Covering exposed hydrophobic side chains while accommodating the charges around them is the chemical problem at this site on a secretion system C-terminal sorting domain-containing protein from unclassified Flavobacteriaceae. Its strands and an adjoining loop present leucine, isoleucine and valine, bordered by lysine, arginine and glutamate.

Target sequence: MSCLGLAAQQEAVESFNKNSEEKLAFQLYPNPMTGNTLNIVSDHTGLMSVLVVNILGEVVYETTTYEHFITPNNLKAGIYIVKIMRGGRQGLGRLVVP

Starting nanobody (VHH) sequence: EVQLLESGGGEVQPGGSLRLSCAASGFTVSSVLMSWYRQAPGKQREWVSIIFLLGLTFYAESVKGRFTISRDNAKNTLYLQMSSLRAEDTAVYYCARPKSLLTDDFDNNADYWGQGTLVTVKP

In silico complex, binder last:
């Protein structure tokens, strides 16, 4: 799932390079985040890496998962930037924590 | 008053390099988020890169690995080092100060813009 078999890995790398200029279509919910679970639904599947940073640029949460959600505990109230990589594409979004 | 002045644009061959500068006045570049944007002829303006207060950087996928955002706090100047330039990088490049609250639209997330500097990559 991180990459296909060896020959498919080479095709995936070439496809990834061609598709790395396309944005990931995705949604974050709930937003504002009213609990401990943030759903991340995108137009691609597979291994997802997620980085959550505050407005100062401090990384407050980082994970890699095959799921379509994350459970970032201990987020203080505030505005965050969420960076998602999935299927060779990047998504950037705003997350509000009440 | 806030002013942003870009410079360093010019004509370059494919595979070449340029360094863009953005001299800021009226605020300190290290005290806010700073970004580069570009607008190619006939296209909407698109986000290129951002640098956070603590130095973390993000890049659009189309430029990742080829462009580097940085700043010199002593000169109050933001930079964009561009390498491995391609024809599709031809655009007017703008530095920008993001709004105090970020919006969902990163391509328009700024309240102050420079006048831009033109980068032309010729075949």
């Amino acid at each position: 799932m991180s990459c296909l078999g060896l020959a498919a890995q080479q095709e995936a790398v070439e496809s990834f390079n061609k598709n790395s200029e396309e944005k990931l279509a995705f949604q974050l919910y709930p937003n504002p985040m009213t609990g401990n679970t943030l759903n991340i639904v995108s137009d691609h599947t597979g291994l997802m890496s997620v980085l959550v940073v505050n407005i100062l640029g401090e990384v407050v949460y980082e994970t890699t998962t095959y799921e379509h959600f994350i459970t970032p505990n201990n987020l203080k109230a505030g505005i965050y930037i969420v960076k998602i990589m999935r299927g060779g594409r990047q998504g950037l979004g705003r997350l509000v924590v009440p | 008053e806030v002013q942003l002045l870009e410079s360093g644009g010019g004509e370059v061959q494919p595979g070449g390099s340029l360094r863009l500068s953005c001299a800021a006045s009226g605020f300190t570049v290290s005290s806010v988020l700073m970004s580069w944007y570009r607008q190619a002829p006939g296209k909407q303006r698109e986000w290129v890169s951002i640098i956070f207060l603590l130095g973390l950087t993000f890049y659009a996928e189309s430029v990742k690995g080829r462009f580097t955002i940085s700043r010199d706090n002593a000169k109050n100047t933001l930079y964009l080092q561009m390498s491995s330039l391609r024809a599709e990088d031809t655009a007017v490049y703008y530095c920008a100060r993001p709004k105090s609250l970020l919006t969902d639209d990163f391509d328009n997330n700024a309240d102050y813009w420079g006048q831009g500097t033109l980068v032309t990559v010729k075949p």

All structures and binding outcomes here are computational estimates, and none has been measured. Residues are numbered sequentially along each chain, without an antibody numbering scheme.

In the starting model, the binder's CDR2 meets the target loop around Leu56 and Gly57 and the neighboring strands, while CDR3 reaches target Ile79, Ile81, Leu92 and Arg94. Both chains have a leucine at position 56. Each design is made from and compared with the parent sequence, meaning the best design up to that point.

## Design 1: Leu53Trp/Leu102Val

Binder Leu53 in CDR2 rests against target Leu56, and binder Leu102 in CDR3 against target Ile81. With the first enlarged to tryptophan and the second shortened to valine, predicted affinity decreases. The complex is too uncertain to assign new contacts. Crowding at the target loop or reduced reach toward Ile81 could be responsible, but the mutations cannot be judged separately.

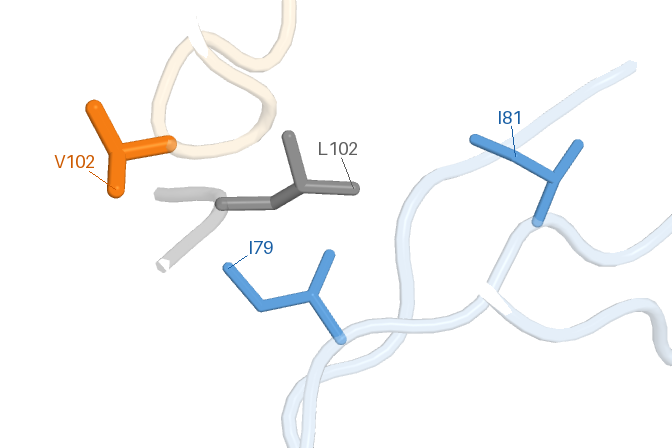
Leu102Val is shown with the old side chain in gray, the new one in orange, and target Ile79 and Ile81 in blue. These views use one predicted model apiece and draw its polar contacts as dashes; the text counts only contacts that most of the models share.

## Design 2: Leu56Tyr/Tyr59Thr

Both mutations fall in CDR2, where binder Leu56 lies against target Val53 and Gly57, and binder Tyr59 makes a backbone hydrogen bond to target Gln90. The pair is computed to be unfavorable, and no reliable binding geometry emerges. Tyrosine may fit poorly in the leucine's space. Threonine could in principle keep a backbone bond, although losing the ring might alter its support.

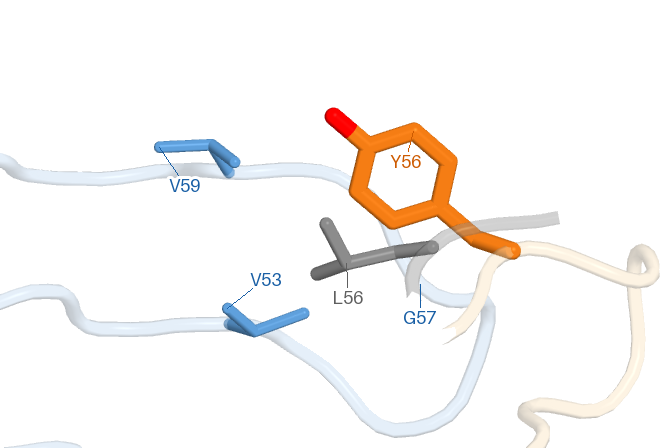
Binder Leu56Tyr is shown beside target Val53, Gly57 and Val59.

## Design 3: Thr103Ser

Binder Thr103 in CDR3 only grazes target Arg94, and serine keeps its hydroxyl while dropping a methyl group. Predicted affinity is essentially unchanged, so the parent sequence stays. The variant's placement is uncertain, but the result suggests that the methyl contributes little.

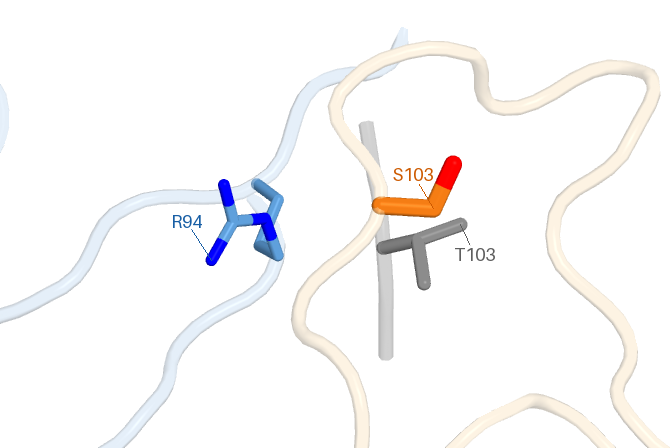
Thr103Ser is shown with target Arg94.

## Design 4: Leu54Gly/Pro98Gly

Glycine replaces binder Leu54, which contacts target Leu56 and Glu58 and shares a backbone-to-backbone hydrogen bond with that leucine. It also replaces binder Pro98, which has no consistent target contact. Predicted affinity decreases, and the model settles on no clear arrangement. Lost nonpolar contact and greater flexibility in CDR2 or CDR3 are plausible causes that this pairing cannot distinguish.

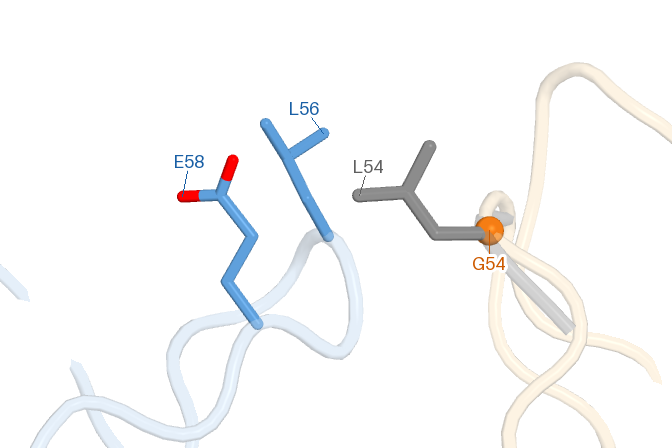
Leu54Gly is overlaid on the parent's pose beside target Leu56 and Glu58.

## Design 5: Leu56Asn

Binder Leu56, which covers target Val53 and Gly57, becomes a polar residue of similar size. The mutation is computed to be unfavorable. New contacts cannot be read with confidence, but an amide would probably give up water here without finding good hydrogen-bond partners. This single change suggests that the position needs hydrophobic character.

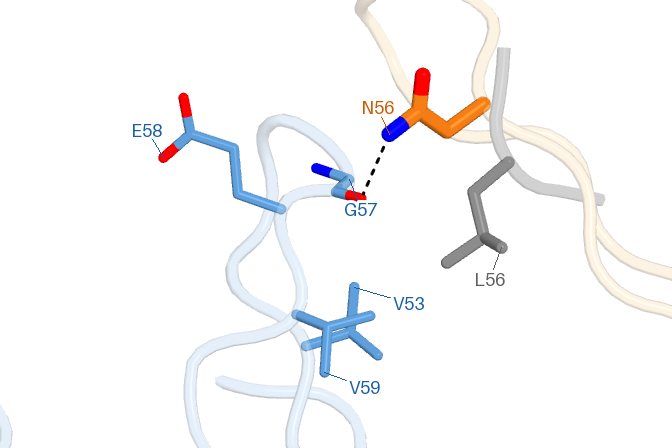
Binder Leu56Asn appears with target Val53, Gly57, Glu58 and Val59.

## Design 6: Leu102Ile

Binder Leu102, in contact with target Ile81, is exchanged for its beta-branched isomer. Predicted affinity holds about level, and the mutation is not carried forward. Isoleucine still meets Ile81 and shows a backbone hydrogen bond to target Arg94. Similar nonpolar bulk seems to serve equally well, and the added bond brings no evident advantage.

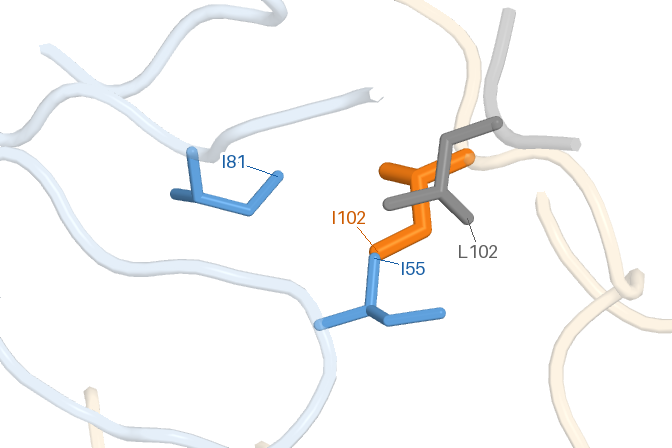
Leu102Ile is shown near target Ile55 and Ile81.

## Design 7: Leu56Tyr/Thr103Gly

Tyrosine again replaces binder Leu56 over target Val53 and Gly57, while glycine replaces binder Thr103 at the edge of target Arg94. Predicted affinity decreases, with no dependable model of the contacts. Glycine may loosen CDR3, so the tyrosine's effect is not isolated. Still, every design that replaces binder Leu56 has lost ground, consistent with a preference for a moderately sized aliphatic side chain.

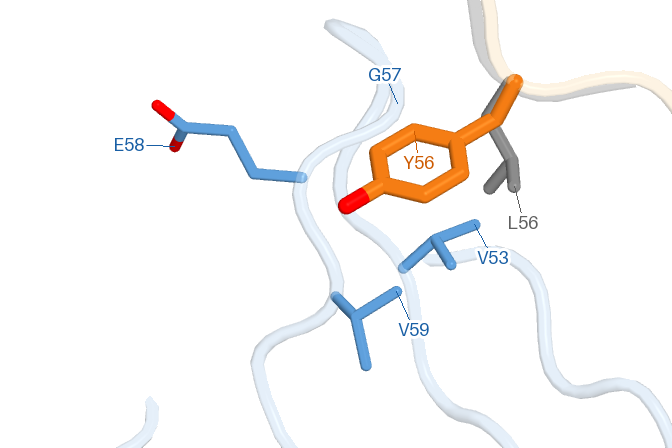
Binder Leu56Tyr is superimposed on the parent's pose with target Val53, Gly57, Glu58 and Val59.

## Design 8: Asp104Ala

Binder Asp104 in CDR3 forms a salt bridge with target Arg94. Substituting alanine is computed to be unfavorable. Although the resulting geometry is unresolved, a methyl group cannot pair with arginine's positive charge. The likely cost is the loss of an electrostatic anchor beside the hydrophobic patch.

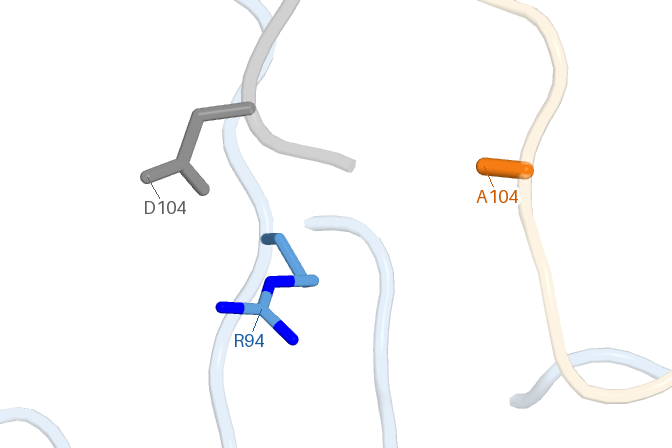
Asp104Ala is laid onto the parent's pose next to target Arg94.

## Design 9: Phe106Arg

Arginine takes the place of binder Phe106, whose ring sits on target Ile81 and Leu92. Predicted affinity decreases, and the binder cannot be placed reliably. A charged group is costly to bury against aliphatic side chains, and nearby target Arg94 may also repel it.

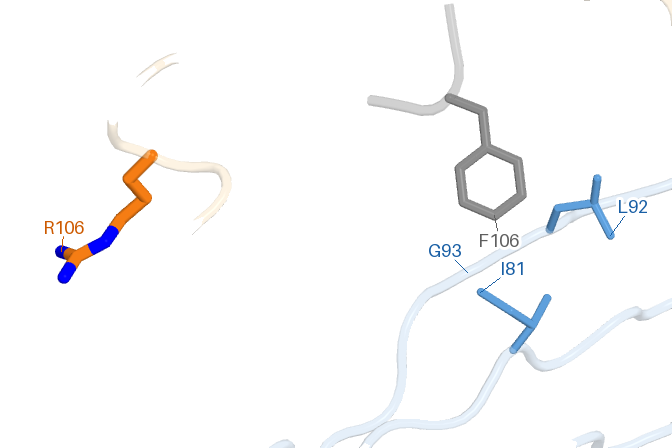
Phe106Arg is overlaid on the parent's pose with target Ile81, Leu92 and Gly93.

## Design 10: Phe52Met/Leu101Tyr

Binder Phe52 spans target Val53, Leu56, Gly57 and Ile81, while binder Leu101 touches target Ile79. Changing them to methionine and tyrosine is computed to be unfavorable, leaving the starting design as the parent sequence. No trustworthy interface is available to inspect. Flexible methionine may fill the space less well than a flat ring, though the larger tyrosine could also be responsible.

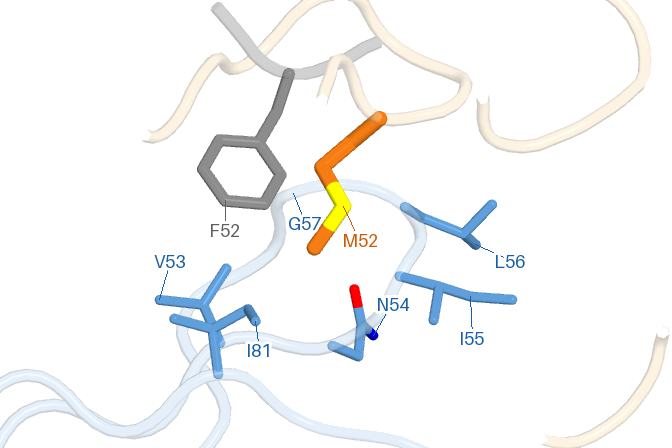
Phe52Met is shown among target Val53, Asn54, Ile55, Leu56, Gly57 and Ile81.

## Design 11: Leu53Pro

Binder Leu53, which leans on target Leu56, becomes proline. Predicted affinity increases sharply, and this design becomes the parent sequence. Proline keeps the contact with target Leu56 while the binder shifts position: its Phe106 gains contact with target Gly93, and its Leu101 leaves target Ile79. These exchanges alone hardly explain so large a gain. Because proline restricts the backbone, it may hold CDR2 in a shape that presents binder Phe52 and Leu54 well to the target loop.

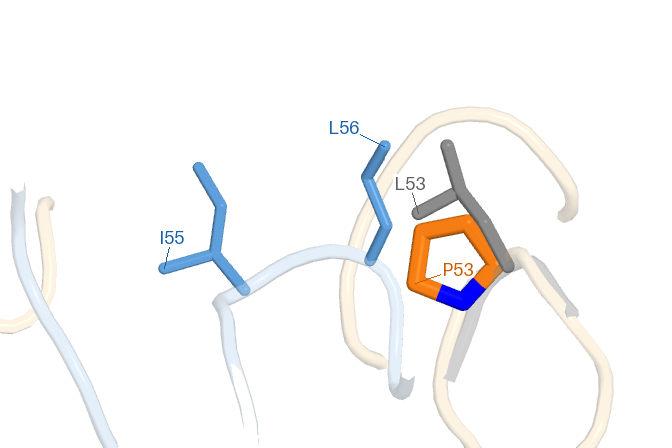
Leu53Pro is shown against target Ile55 and Leu56.

## Design 12: Thr103Ser

Serine again replaces binder Thr103, which brushes target Arg94, now with Pro53 in the binder. The change is computed to be roughly neutral and is not kept. Serine makes the same marginal contact. Matching outcomes in two backgrounds support the view that this methyl group matters little.

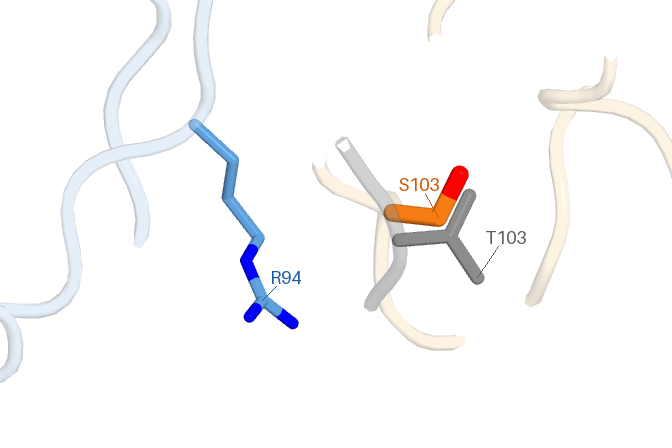
Thr103Ser appears alongside target Arg94.

## Design 13: Pro98Leu/Phe106Trp

In CDR3, leucine replaces binder Pro98, which lacks a persistent target contact, and tryptophan replaces binder Phe106 over target Ile81, Leu92 and Gly93. Predicted affinity increases, and both mutations join Leu53Pro in the parent sequence. Trp106 retains the contacts with Ile81 and Leu92 but not Gly93, while Leu98 finds no stable partner on the target. The broader ring may cover the nonpolar surface better, or removing proline may let CDR3 settle differently. Neither mutation can be credited alone.

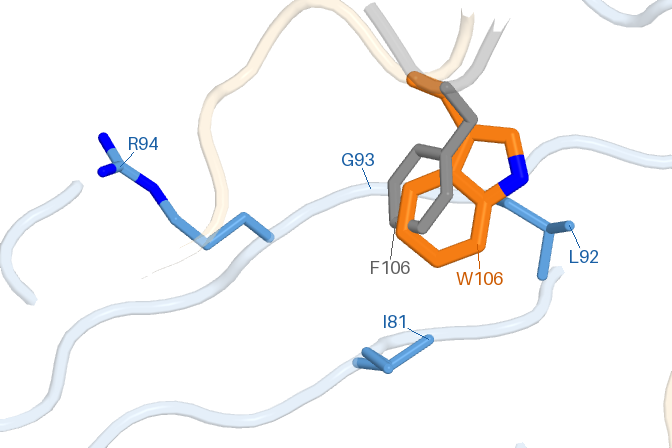
Phe106Trp is shown with target Ile81, Leu92, Gly93 and Arg94.

## Design 14: Leu33Tyr

Binder Leu33 in CDR1, lightly in contact with target Ile55 and Ile81, becomes tyrosine. The mutation is computed to be strongly unfavorable and is dropped. No well-defined complex results, but the longer, rigid side chain may crowd the interface or bury an unpaired hydroxyl. A light contact need not mean that there is room to grow.

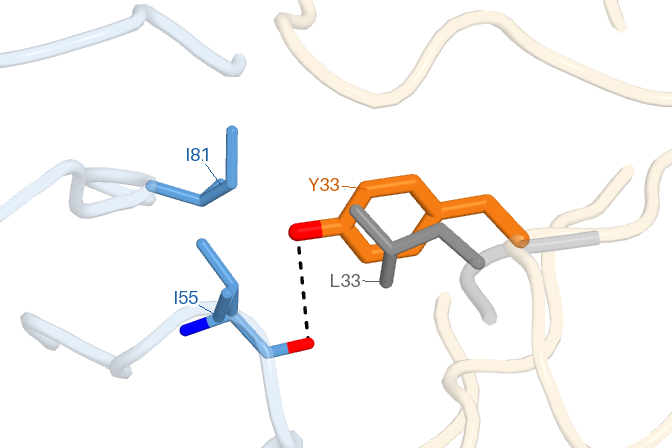
Leu33Tyr is shown near target Ile55 and Ile81.

## Design 15: Phe52Val

Valine replaces binder Phe52, which in this parent sequence contacts target Val53, Ile55, Leu56, Gly57 and Ile81. Predicted affinity decreases steeply, so phenylalanine stays. The modelled binder adopts a different pose, with Val52 against target Asp43. Valine is probably too short to bridge the target's loop and strands, suggesting that the ring helps fix the binding orientation.

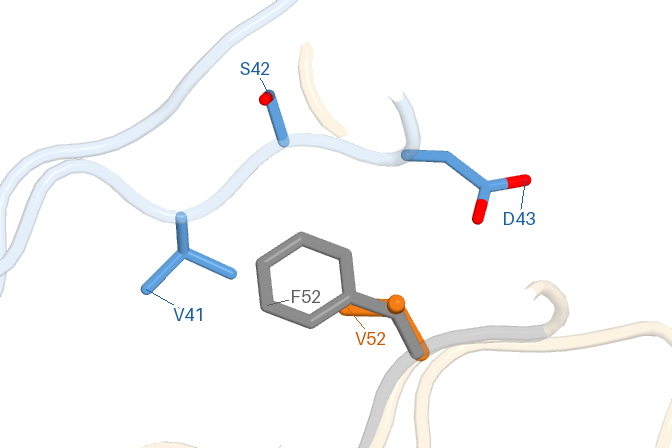
Phe52Val is shown with the parent binder laid onto the new pose, near target Val41, Ser42 and Asp43.

## Design 16: Ala110Gly

Binder Ala110 in CDR3, which has no sustained contact with the target, loses its methyl group. Predicted affinity increases, and the mutation is kept. Gly110 makes no lasting contact either, but binder Leu33 now rests more fully against target Ile55. The effect appears indirect, perhaps through added backbone freedom, and the contacts do not establish a mechanism.

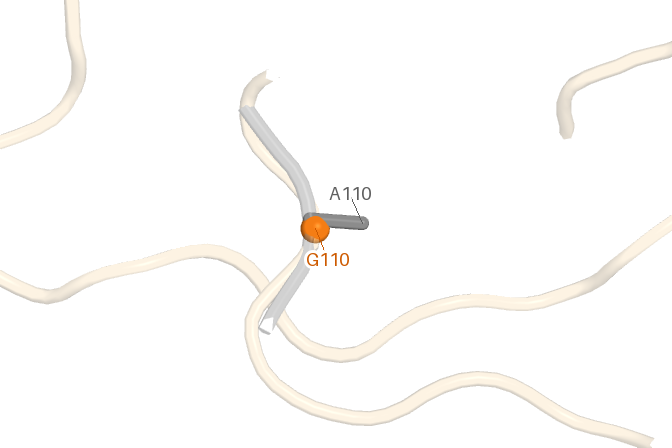
Ala110Gly is shown with no target residue close enough to be drawn.

## The best design and what the predictions favor

The best design carries Leu53Pro/Pro98Leu/Phe106Trp/Ala110Gly. Its predicted affinity is far higher than that of the starting nanobody, and its interface is modelled with confidence.

Final sequence: EVQLLESGGGEVQPGGSLRLSCAASGFTVSSVLMSWYRQAPGKQREWVSIIFPLGLTFYAESVKGRFTISRDNAKNTLYLQMSSLRAEDTAVYYCARLKSLLTDDWDNNGDYWGQGTLVTVKP

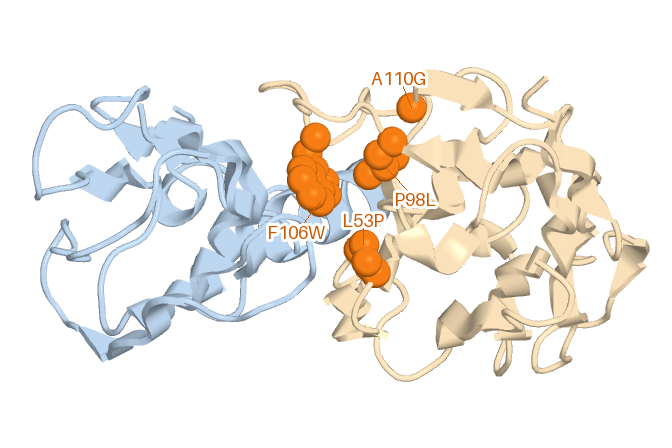
The whole final complex shows the target in pale blue, the binder in pale orange, and the side chains that differ from the start as orange spheres.

The predictions favor a closely fitted hydrophobic CDR2. Binder position 52 suits a phenylalanine bridging the target loop and Ile81, and position 53 suits proline. Binder Leu54 pairs its backbone with that of target Leu56, and binder Leu56 covers target Val53 and Gly57. Binder Phe58 and framework Trp47 extend this surface to target Leu92, although neither is varied here.

In CDR3, the predictions favor an aromatic residue at 106 over target Ile81 and Leu92, leucine or isoleucine at 102, and aspartate at 104 to pair with target Arg94. Binder Leu101 again touches target Ile79 in the final model, and position 103 accepts threonine or serine. At the rim, target Lys23 pairs with binder Glu46 instead of Asp107. Loop shape also appears to matter: glycine is favored at binder 110, while leucine at 98 is supported only together with Trp106.

The predictions argue against shrinking binder Phe52 to valine, placing a polar amide at 56 or a positive charge at 106, removing the acid at 104, and enlarging Leu33 to tyrosine. They favor keeping the nonpolar center and the salt bridge to target Arg94 intact while adjusting the loops that present them.